Target, a zinc-binding dehydrogenase from the Mycobacterium ulcerans group: MPFADYNLAPLPAGVDPVHLASIGDNLALGWEVVVPTVAEIADPRVAVFGGTGSIGLYCVDAAVHCAGAHTVYYDDDPVRMAVAEQLGAEVADINGKREKNFDLAVDASADPERLKMALRSVVPEGHVNSVGIYFQDVALPMLQLYMRGVHFHNGKGHARPSMTPTLDAVAANVLHPQLVTSGIYGWDEMPEVLTSKQAGHKPIFVLDASGH

Starting antibody Fv: VH: QVQLQQSDAELVKPGASVKISCKASGYLSAFLRIHWVKQKPEQGLEWIGYIKLESGKTKYNEKFKGKATLTADKSSSTAYMQLNSLTSEDSAVYFCKMNVIDYWGQGTTLTVSS VL: DIVMTQSQKFMSTSLGNRVSVTCKASQNVGNYLAWFQQKPGQSPKTLIYSTAVRNSGVPDRFTGSGSGTDFTLTINNVQSEDLAEYFCQQTNNTPYTFGGGTKLEIK

Backbone model:
Amino acid sequence: MPFADYNLAPLPAGVDPVHLASIGDNLALGWEVVVPTVAEIADPRVAVFGGTGSIGLYCVDAAVHCAGAHTVYYDDDPVRMAVAEQLGAEVADINGKREKNFDLAVDASADPERLKMALRSVVPEGHVNSVGIYFQDVALPMLQLYMRGVHFHNGKGHARPSMTPTLDAVAANVLHPQLVTSGIYGWDEMPEVLTSKQAGHKPIFVLDASGH
Amino acid sequence: QVQLQQSDAELVKPGASVKISCKASGYLSAFLRIHWVKQKPEQGLEWIGYIKLESGKTKYNEKFKGKATLTADKSSSTAYMQLNSLTSEDSAVYFCKMNVIDYWGQGTTLTVSS
Amino acid sequence: DIVMTQSQKFMSTSLGNRVSVTCKASQNVGNYLAWFQQKPGQSPKTLIYSTAVRNSGVPDRFTGSGSGTDFTLTINNVQSEDLAEYFCQQTNNTPYTFGGGTKLEIK
Repeated sequence: MPFADYNLAPLPAGVDPVHLASIGDNLALGWEVVVPTVAEIADPRVAVFGGTGSIGLYCVDAAVHCAGAHTVYYDDDPVRMAVAEQLGAEVADINGKREKNFDLAVDASADPERLKMALRSVVPEGHVNSVGIYFQDVALPMLQLYMRGVHFHNGKGHARPSMTPTLDAVAANVLHPQLVTSGIYGWDEMPEVLTSKQAGHKPIFVLDASGH
Repeated sequence: QVQLQQSDAELVKPGASVKISCKASGYLSAFLRIHWVKQKPEQGLEWIGYIKLESGKTKYNEKFKGKATLTADKSSSTAYMQLNSLTSEDSAVYFCKMNVIDYWGQGTTLTVSS
Repeated sequence: DIVMTQSQKFMSTSLGNRVSVTCKASQNVGNYLAWFQQKPGQSPKTLIYSTAVRNSGVPDRFTGSGSGTDFTLTINNVQSEDLAEYFCQQTNNTPYTFGGGTKLEIK
């Protein structure tokens, strides 16, 4: 049985309960779209194409800290780029020059132009994983995909199978959701992460140091 | 708590082989890499290679191919390094470390003496 | 192999001073450089990774800087517990090579 997404422990002022409830799912999704894909690569190179919201930054955290990947974050927002740099990624302006030698490019933008940049940024037989929801058809560079043998995945995330390894990583200080939430949402402290061995439980972030 | 526990110090004769263990606990991932590092007395550190604990896949520093063999037992979360055809140049402290967090094993001193 | 050079093998300083340990790579390693501290008789400890990101629990008097081929670990307000050897390591390409180390002595 899942917890209600919006029935959380006491929160600091200005915290949106919807965003807090989705952090666990988005953190697990960030892990899922990065770590398994590059697991067998010795020196993985990962690009993350950011957009509004925080999912791209959770992907950066997983790429750098769980996968040990050489990670470049592409965006145009100084706040998100600063968080990515704090997480240990290289940062690059989305409108600047782009490397095209990635093993994995993650599209976290829900922007058709950034998706196409991601699709053009991987090595032959490389992977592109999109976590964006696109409500309109997007024209894709099919000839380039064909010629390079790109593995493109675009699908709903399944955060539940990835939740245990994600929560274990947070507990071991491998993942740093606090840097993302404080940098993007201004929260004072990351709520204490609750883990459950039972299937079906969503994680609840519980505020520890402030009492709320 | 996250720990890497290595096997005890070894005193061995030239030409023998030795197997050093590194048991991981407290944080385990199917994607965890265990790195091995050599440190001779009064000398720097040399990267030997890594093993992926779950899959057993390895990457070696070419200098150590043939000298070191990395294996893993995922059921016990233990990585192993076997060193073959030992000489006095193999006398060193050997460390294991995780790739994802800063945890080093305590080191295993190997002394190769005739 | 990428050669990592720490040109100062030994450094001596006094409590409260600022000291800089340098590391030079034989080719561009991006930001994929880490700094380690090793106290006598102990395992190494990661201080800095990705050139400038402090590892958890590392005091903010330790800072890293540089890019590409030239990197610096700066220790501000040196404390007696900073008596150690400091190593850099690149993780851009295998083999992940280390610098030769710099021993810091506190007068």

The site spans the target's Trp31 to Arg45, Val64 to Val72, Glu85 to Glu90, Glu99 and Asp168 to Val174. Heavy and light chain residues carry H: and L:, numbered sequentially along each chain; target residues have no prefix. Every structure and outcome here is computed, not measured. Each mutant is compared with the template, the best design so far.

What follows from H:p.Tyr50Arg and L:p.Asn93Arg? H:Tyr50 grazes Ala42, and L:Asn93 has no steady contact.

Prediction: binding is much weaker. The mutant has no reliable pose, so contacts cannot explain why.

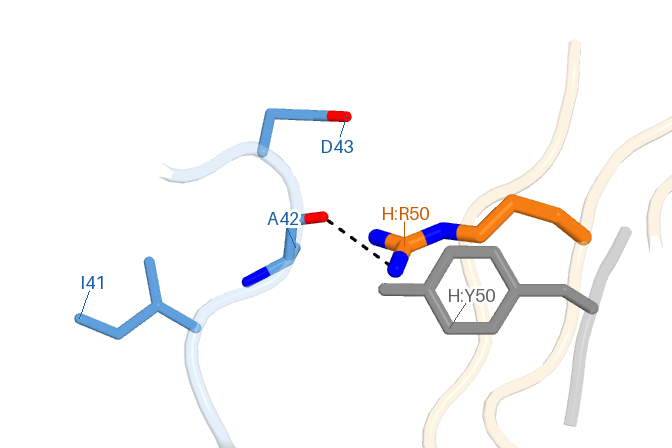
H:p.Tyr50Arg near Ala42 and Asp43, with the old side chain gray, the new orange and the target blue. Each close-up shows one of several predicted models, with close polar atoms joined by dashes; the text goes by what most predictions agree on, which may be fewer bonds.

How about H:p.Tyr50Trp, H:p.Asn99Glu, L:p.Val53Thr and L:p.Tyr96Leu? The first three sites skim Ala42, Ala67 and the Glu85 region respectively; L:Tyr96 packs against and hydrogen-bonds to Asp43.

Prediction: binding is greatly reduced, with no dependable pose. Leucine cannot supply the hydrogen bond, which may contribute.

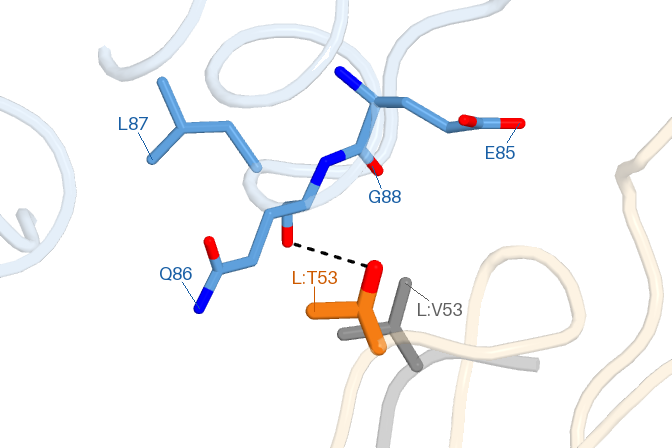
L:p.Val53Thr beside Glu85, Gln86 and Gly88.

What do L:p.Asn31Ile and L:p.Tyr32Pro do? L:Asn31 brushes Gly88 to Glu90. L:Tyr32 packs on His70 and Glu90, hydrogen-bonding to Glu90 and the Thr71 backbone.

Prediction: much weaker binding, and an uncertain pose. Proline lacks tyrosine's reach and hydroxyl, a plausible cause.

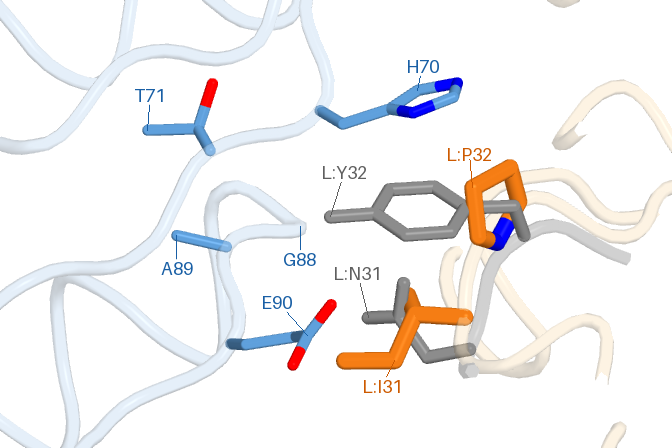
L:p.Asn31Ile and L:p.Tyr32Pro near His70 and Glu90, overlaid on the template pose.

And L:p.Asn92Asp with L:p.Tyr96Asp? L:Asn92 grazes His70, while L:Tyr96 bonds to Asp43.

Prediction: binding is sharply reduced. No convincing pose emerges; a carboxylate facing Asp43 may be repelled.

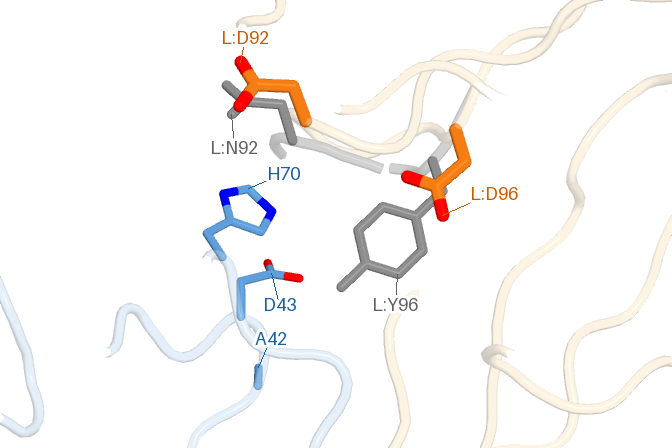
L:p.Asn92Asp and L:p.Tyr96Asp with Asp43 and His70.

What of H:p.Leu28Ile, H:p.Phe31Tyr, L:p.Val53Glu and L:p.Tyr96Phe? H:Phe31 rests on Trp31, Val35, Pro36 and Ala39, and L:Tyr96 on Asp43. H:Leu28 skims Asp168, and L:Val53 the Glu85 region.

Prediction: far weaker binding, without a reliable pose. Adding a hydroxyl at a nonpolar patch, removing one from Asp43 and bringing acid near Glu85 are all suspects.

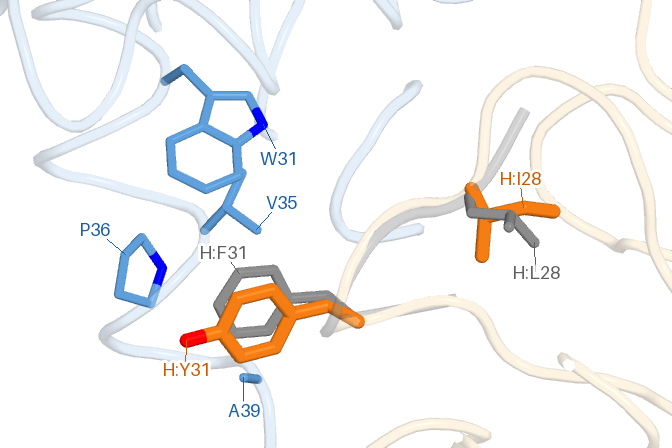
H:p.Phe31Tyr and H:p.Leu28Ile with Trp31, Val35 and Ala39, overlaid on the template pose.

Where do H:p.Val100Pro and L:p.Asn31Ile lead? H:Val100 packs on His65, Cys66 and Val174; L:Asn31 lightly touches Gly88 to Glu90.

Prediction: binding is improved, and this mutant becomes the template. H:Pro100 trades Val174 for Gly68, and L:Ile31 packs on Glu90. H:Tyr50 and H:Lys59 settle against Asp43, while H:Phe31 leaves Trp31 and Pro36. Proline may stiffen the loop, though neither change is isolated. Since L:Ile31 is tolerated here, L:Pro32 looks the likelier culprit earlier.

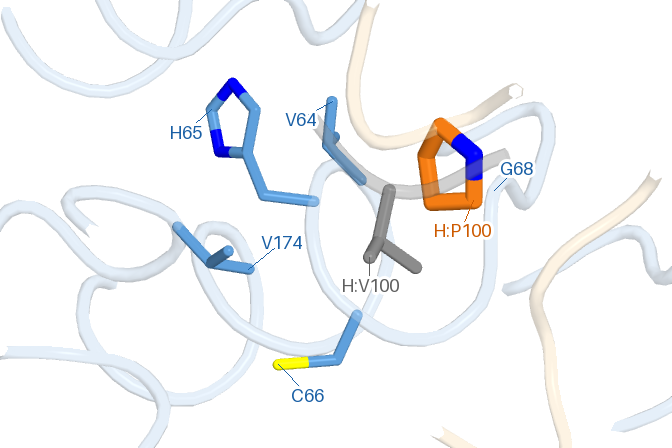
H:p.Val100Pro with His65, Cys66, Gly68 and Val174.

What happens with L:p.Gly30Arg alone? The glycine has no steady contact.

Prediction: binding is stronger, so the arginine joins the template. It packs on Glu90 and forms salt bridges with Glu90 and Glu99, which apparently outweigh the like charge of nearby Arg45.

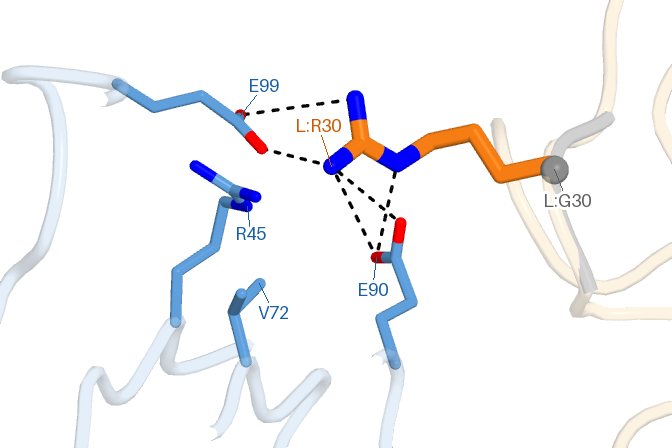
L:p.Gly30Arg with Arg45, Glu90 and Glu99.

How do H:p.Tyr27Glu and L:p.Tyr32Glu fare? H:Tyr27 lies against Asp168, Ala169, Ala172 and Val174; L:Tyr32 against His70 and Glu90.

Prediction: binding is heavily reduced. H:Glu27 loses the packing and sits near the like-charged Asp168. L:Glu32 hydrogen-bonds to His70 but abandons Glu90, and L:Thr91 loses its backbone bond to His70. Acids probably suit these acidic surroundings poorly.

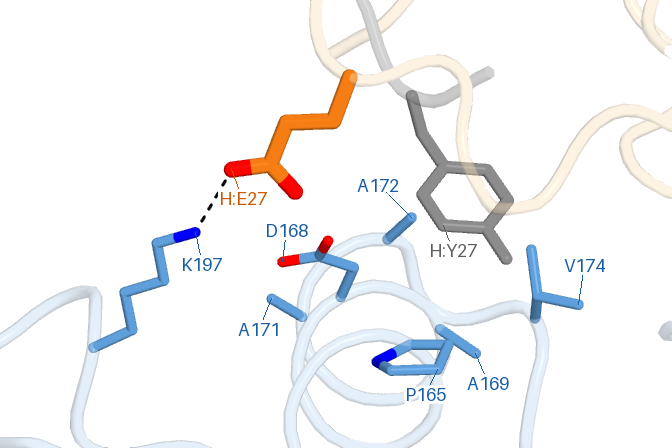
H:p.Tyr27Glu near Asp168, Ala169, Ala172 and Val174.

What does L:p.Arg30Asn bring? The arginine pairs with Glu90 and Glu99.

Prediction: much weaker binding, with the pose unresolved. Short, neutral asparagine cannot make those salt bridges, the likely cost.

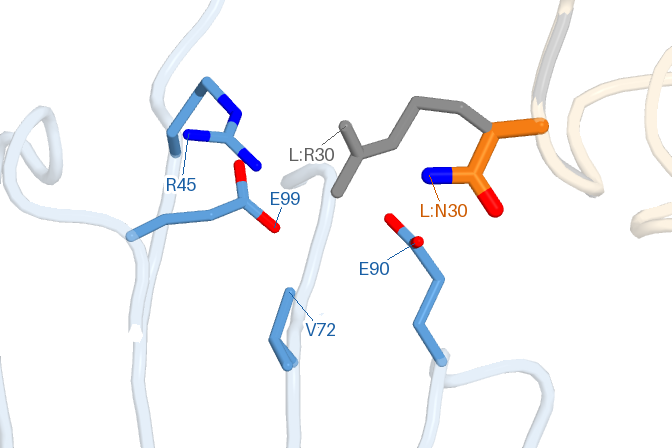
L:p.Arg30Asn near Glu90 and Glu99, overlaid on the template pose.

What about H:p.Ile101Leu, where isoleucine packs on Val174?

Prediction: binding is greatly reduced, and no trustworthy pose remains. The residues are isomers, so branching may matter, but contacts do not explain a loss this large.

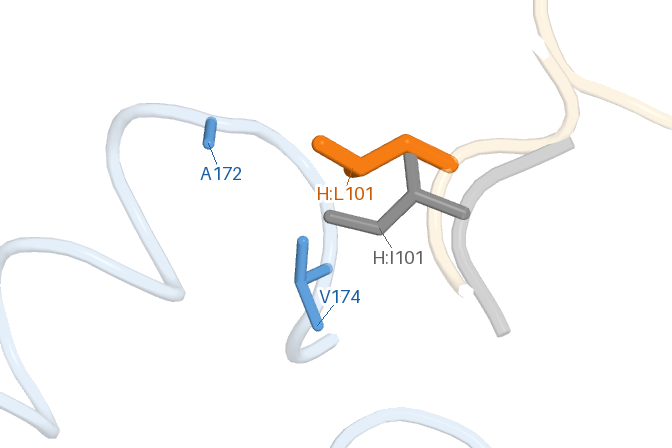
H:p.Ile101Leu near Ala172 and Val174, overlaid on the template pose.

And L:p.Arg30Tyr, replacing the partner of Glu90 and Glu99 with a ring?

Prediction: binding is weaker, though less drastically than with asparagine. Tyrosine only grazes Glu90, and H:Tyr50 stops packing on Asp43. Bulk seems not to replace positive charge.

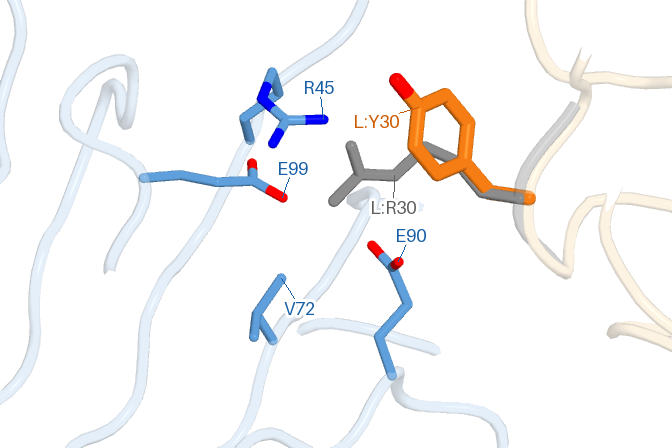
L:p.Arg30Tyr with Arg45, Glu90 and Glu99.

What comes of H:p.Tyr27Phe and H:p.Phe31Met? H:Tyr27 covers the surface around Asp168 and Val174; H:Phe31 touches Val35 and Ala39.

Prediction: far weaker binding, with no dependable pose. Either the lost hydroxyl or the lost ring could matter; the contacts cannot say.

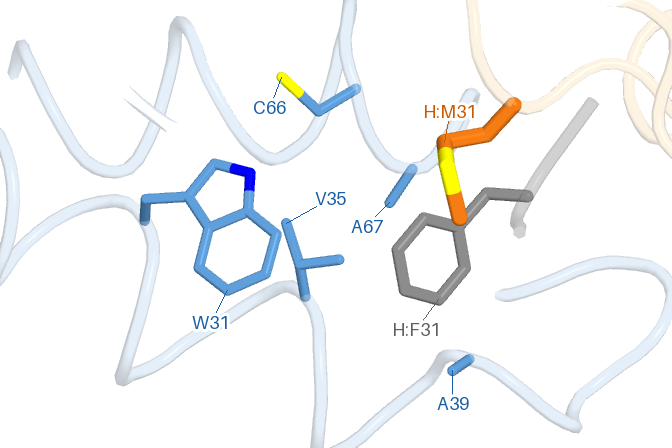
H:p.Phe31Met near Trp31, Val35 and Ala39.

How does the template take H:p.Phe31Val, H:p.Lys52Leu, L:p.Arg30His and L:p.Tyr96Lys? H:Phe31 packs on Val35 and Ala39, H:Lys52 bonds to the Ala39 and Ile41 backbone, L:Arg30 pairs with Glu90 and Glu99, and L:Tyr96 bonds to Asp43.

Prediction: binding is sharply reduced. The pose shifts: H:Val31 has no steady contact, H:Leu52 packs on Glu40 and L:His30 on His70. L:Lys96 gains a salt bridge to Asp43, apparently too little to offset the losses, including the bonds from H:Arg33 and H:Tyr50 to Ala42.

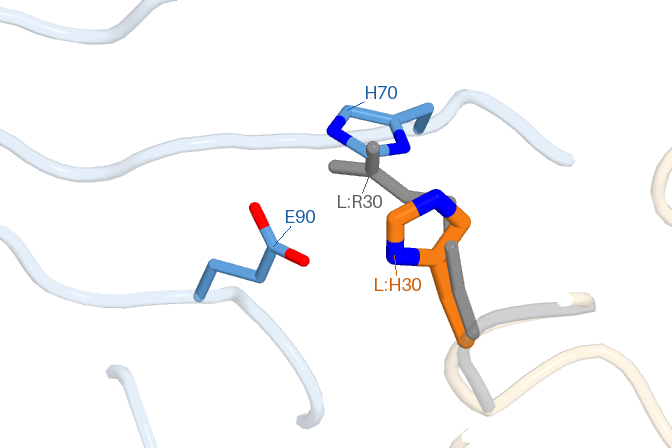
L:p.Arg30His with His70 and Glu90, the old binder overlaid on the new pose.

What results from H:p.Arg33Phe and H:p.Ser55Tyr? H:Arg33 hydrogen-bonds to the backbone of Ala42 and Ala67; H:Ser55 skims Glu40.

Prediction: binding is much weaker and the pose uncertain. Phenylalanine's ring cannot donate those bonds, a likely factor.

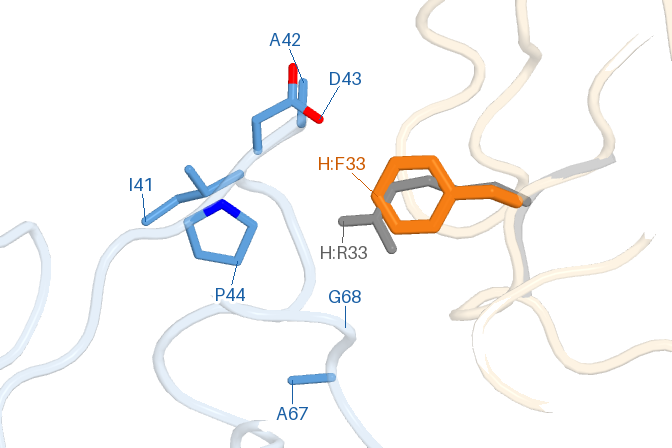
H:p.Arg33Phe near Ala42 and Ala67, overlaid on the template pose.

What of H:p.Tyr27Arg, H:p.Phe31Ala, H:p.Tyr50Ile and L:p.Val53Leu? H:Tyr27 packs around Asp168 and H:Phe31 on Val35 and Ala39. H:Tyr50 now bonds to Asp43 and the Ala42 backbone, while L:Val53 brushes the Glu85 region.

Prediction: greatly reduced binding. In a shifted pose, H:Arg27 forms a salt bridge with Asp168, but H:Ala31 and L:Leu53 make only glancing contacts and H:Ile50 no steady one. The new bridge probably cannot repay the loss of the aromatic rings.

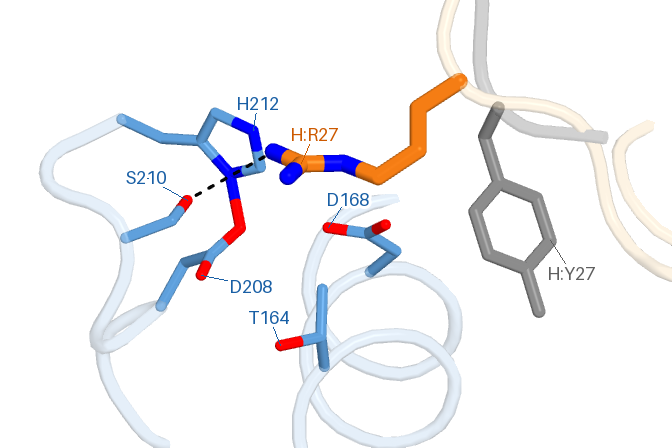
H:p.Tyr27Arg near Asp168, the old binder overlaid on the new pose.

How about H:p.Tyr50His and L:p.Tyr32Arg? These tyrosines pack against and hydrogen-bond to Asp43 and Glu90 respectively.

Prediction: far weaker binding, with no reliable pose. Both replacements can donate hydrogen bonds, so tyrosine's shape and reach may matter too.

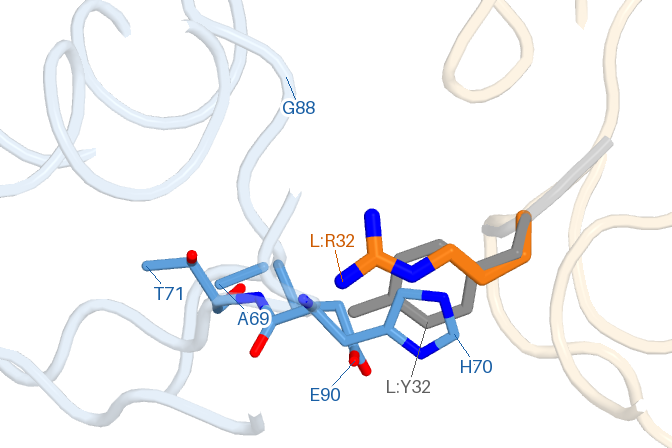
L:p.Tyr32Arg near His70 and Glu90, overlaid on the template pose.

What do H:p.Lys57Val, H:p.Asp102Asn, L:p.Ala52Lys and L:p.Asn92His do together? H:Lys57 has a salt bridge and backbone hydrogen bond with Glu40, and L:Asn92 grazes His70. The others have no steady contact.

Prediction: binding is improved, and all four changes are kept. H:Val57 gives up Glu40 to pack on Ala42, as H:Lys52 now does too. L:Lys52 forms a salt bridge with Glu85. H:Asn102 still lacks steady contact, and L:His92 only brushes His70. The new packing and bridge may both help, but cannot be separated.

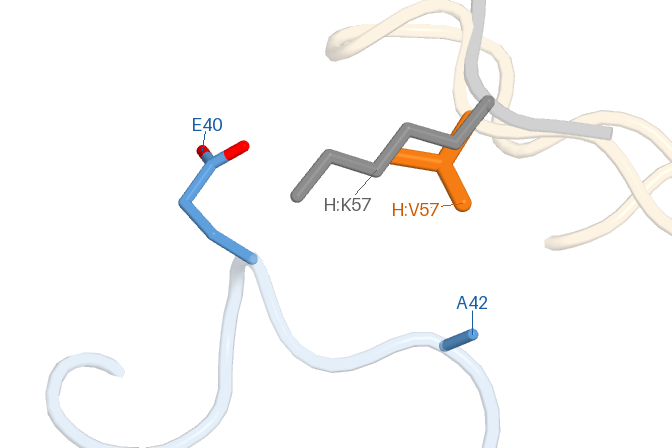
H:p.Lys57Val with Glu40 and Ala42.

This mutant is the best overall, with a confident modelled interface and much stronger predicted binding than the start. It carries H:Val57, H:Pro100, H:Asn102, L:Arg30, L:Ile31, L:Lys52 and L:His92.

Final sequence: VH: QVQLQQSDAELVKPGASVKISCKASGYLSAFLRIHWVKQKPEQGLEWIGYIKLESGVTKYNEKFKGKATLTADKSSSTAYMQLNSLTSEDSAVYFCKMNPINYWGQGTTLTVSS VL: DIVMTQSQKFMSTSLGNRVSVTCKASQNVRIYLAWFQQKPGQSPKTLIYSTKVRNSGVPDRFTGSGSGTDFTLTINNVQSEDLAEYFCQQTHNTPYTFGGGTKLEIK

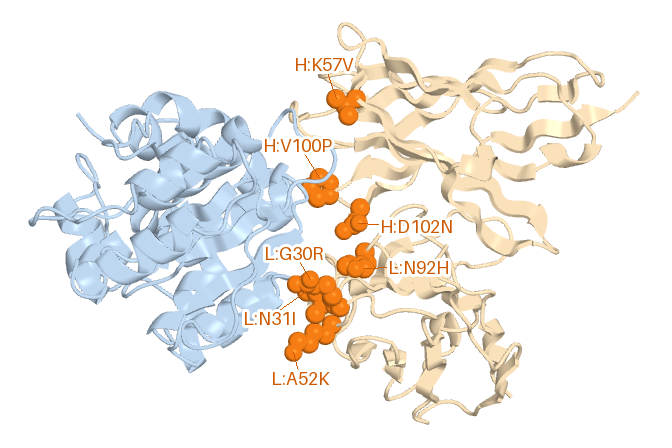
The final complex, with target pale blue, binder pale orange and changed side chains as orange spheres.

What does this target want? The predictions favor positive side chains that reach its acids: L:Arg30 at Glu90 and Glu99, the best-supported gain, along with L:Lys52 at Glu85 and H:Lys59 at Asp43. They favor keeping hydrogen-bond donors, namely H:Arg33 and H:Lys52 for exposed backbone, H:Tyr50 and L:Tyr96 for Asp43, and L:Tyr32 for Glu90. Packing comes from aromatic H:Tyr27 and H:Phe31 and from nonpolar H:Val57, H:Pro100, H:Ile101 and L:Ile31. L:Tyr49, L:Ser50 and L:Thr91 also make hydrogen bonds but are untested.

The predictions disfavor acids beside target acids, swapping contacting aromatics even for positive charge, and leucine at H:101. Most of these warnings come from combined changes, so the blame on any single residue remains an inference.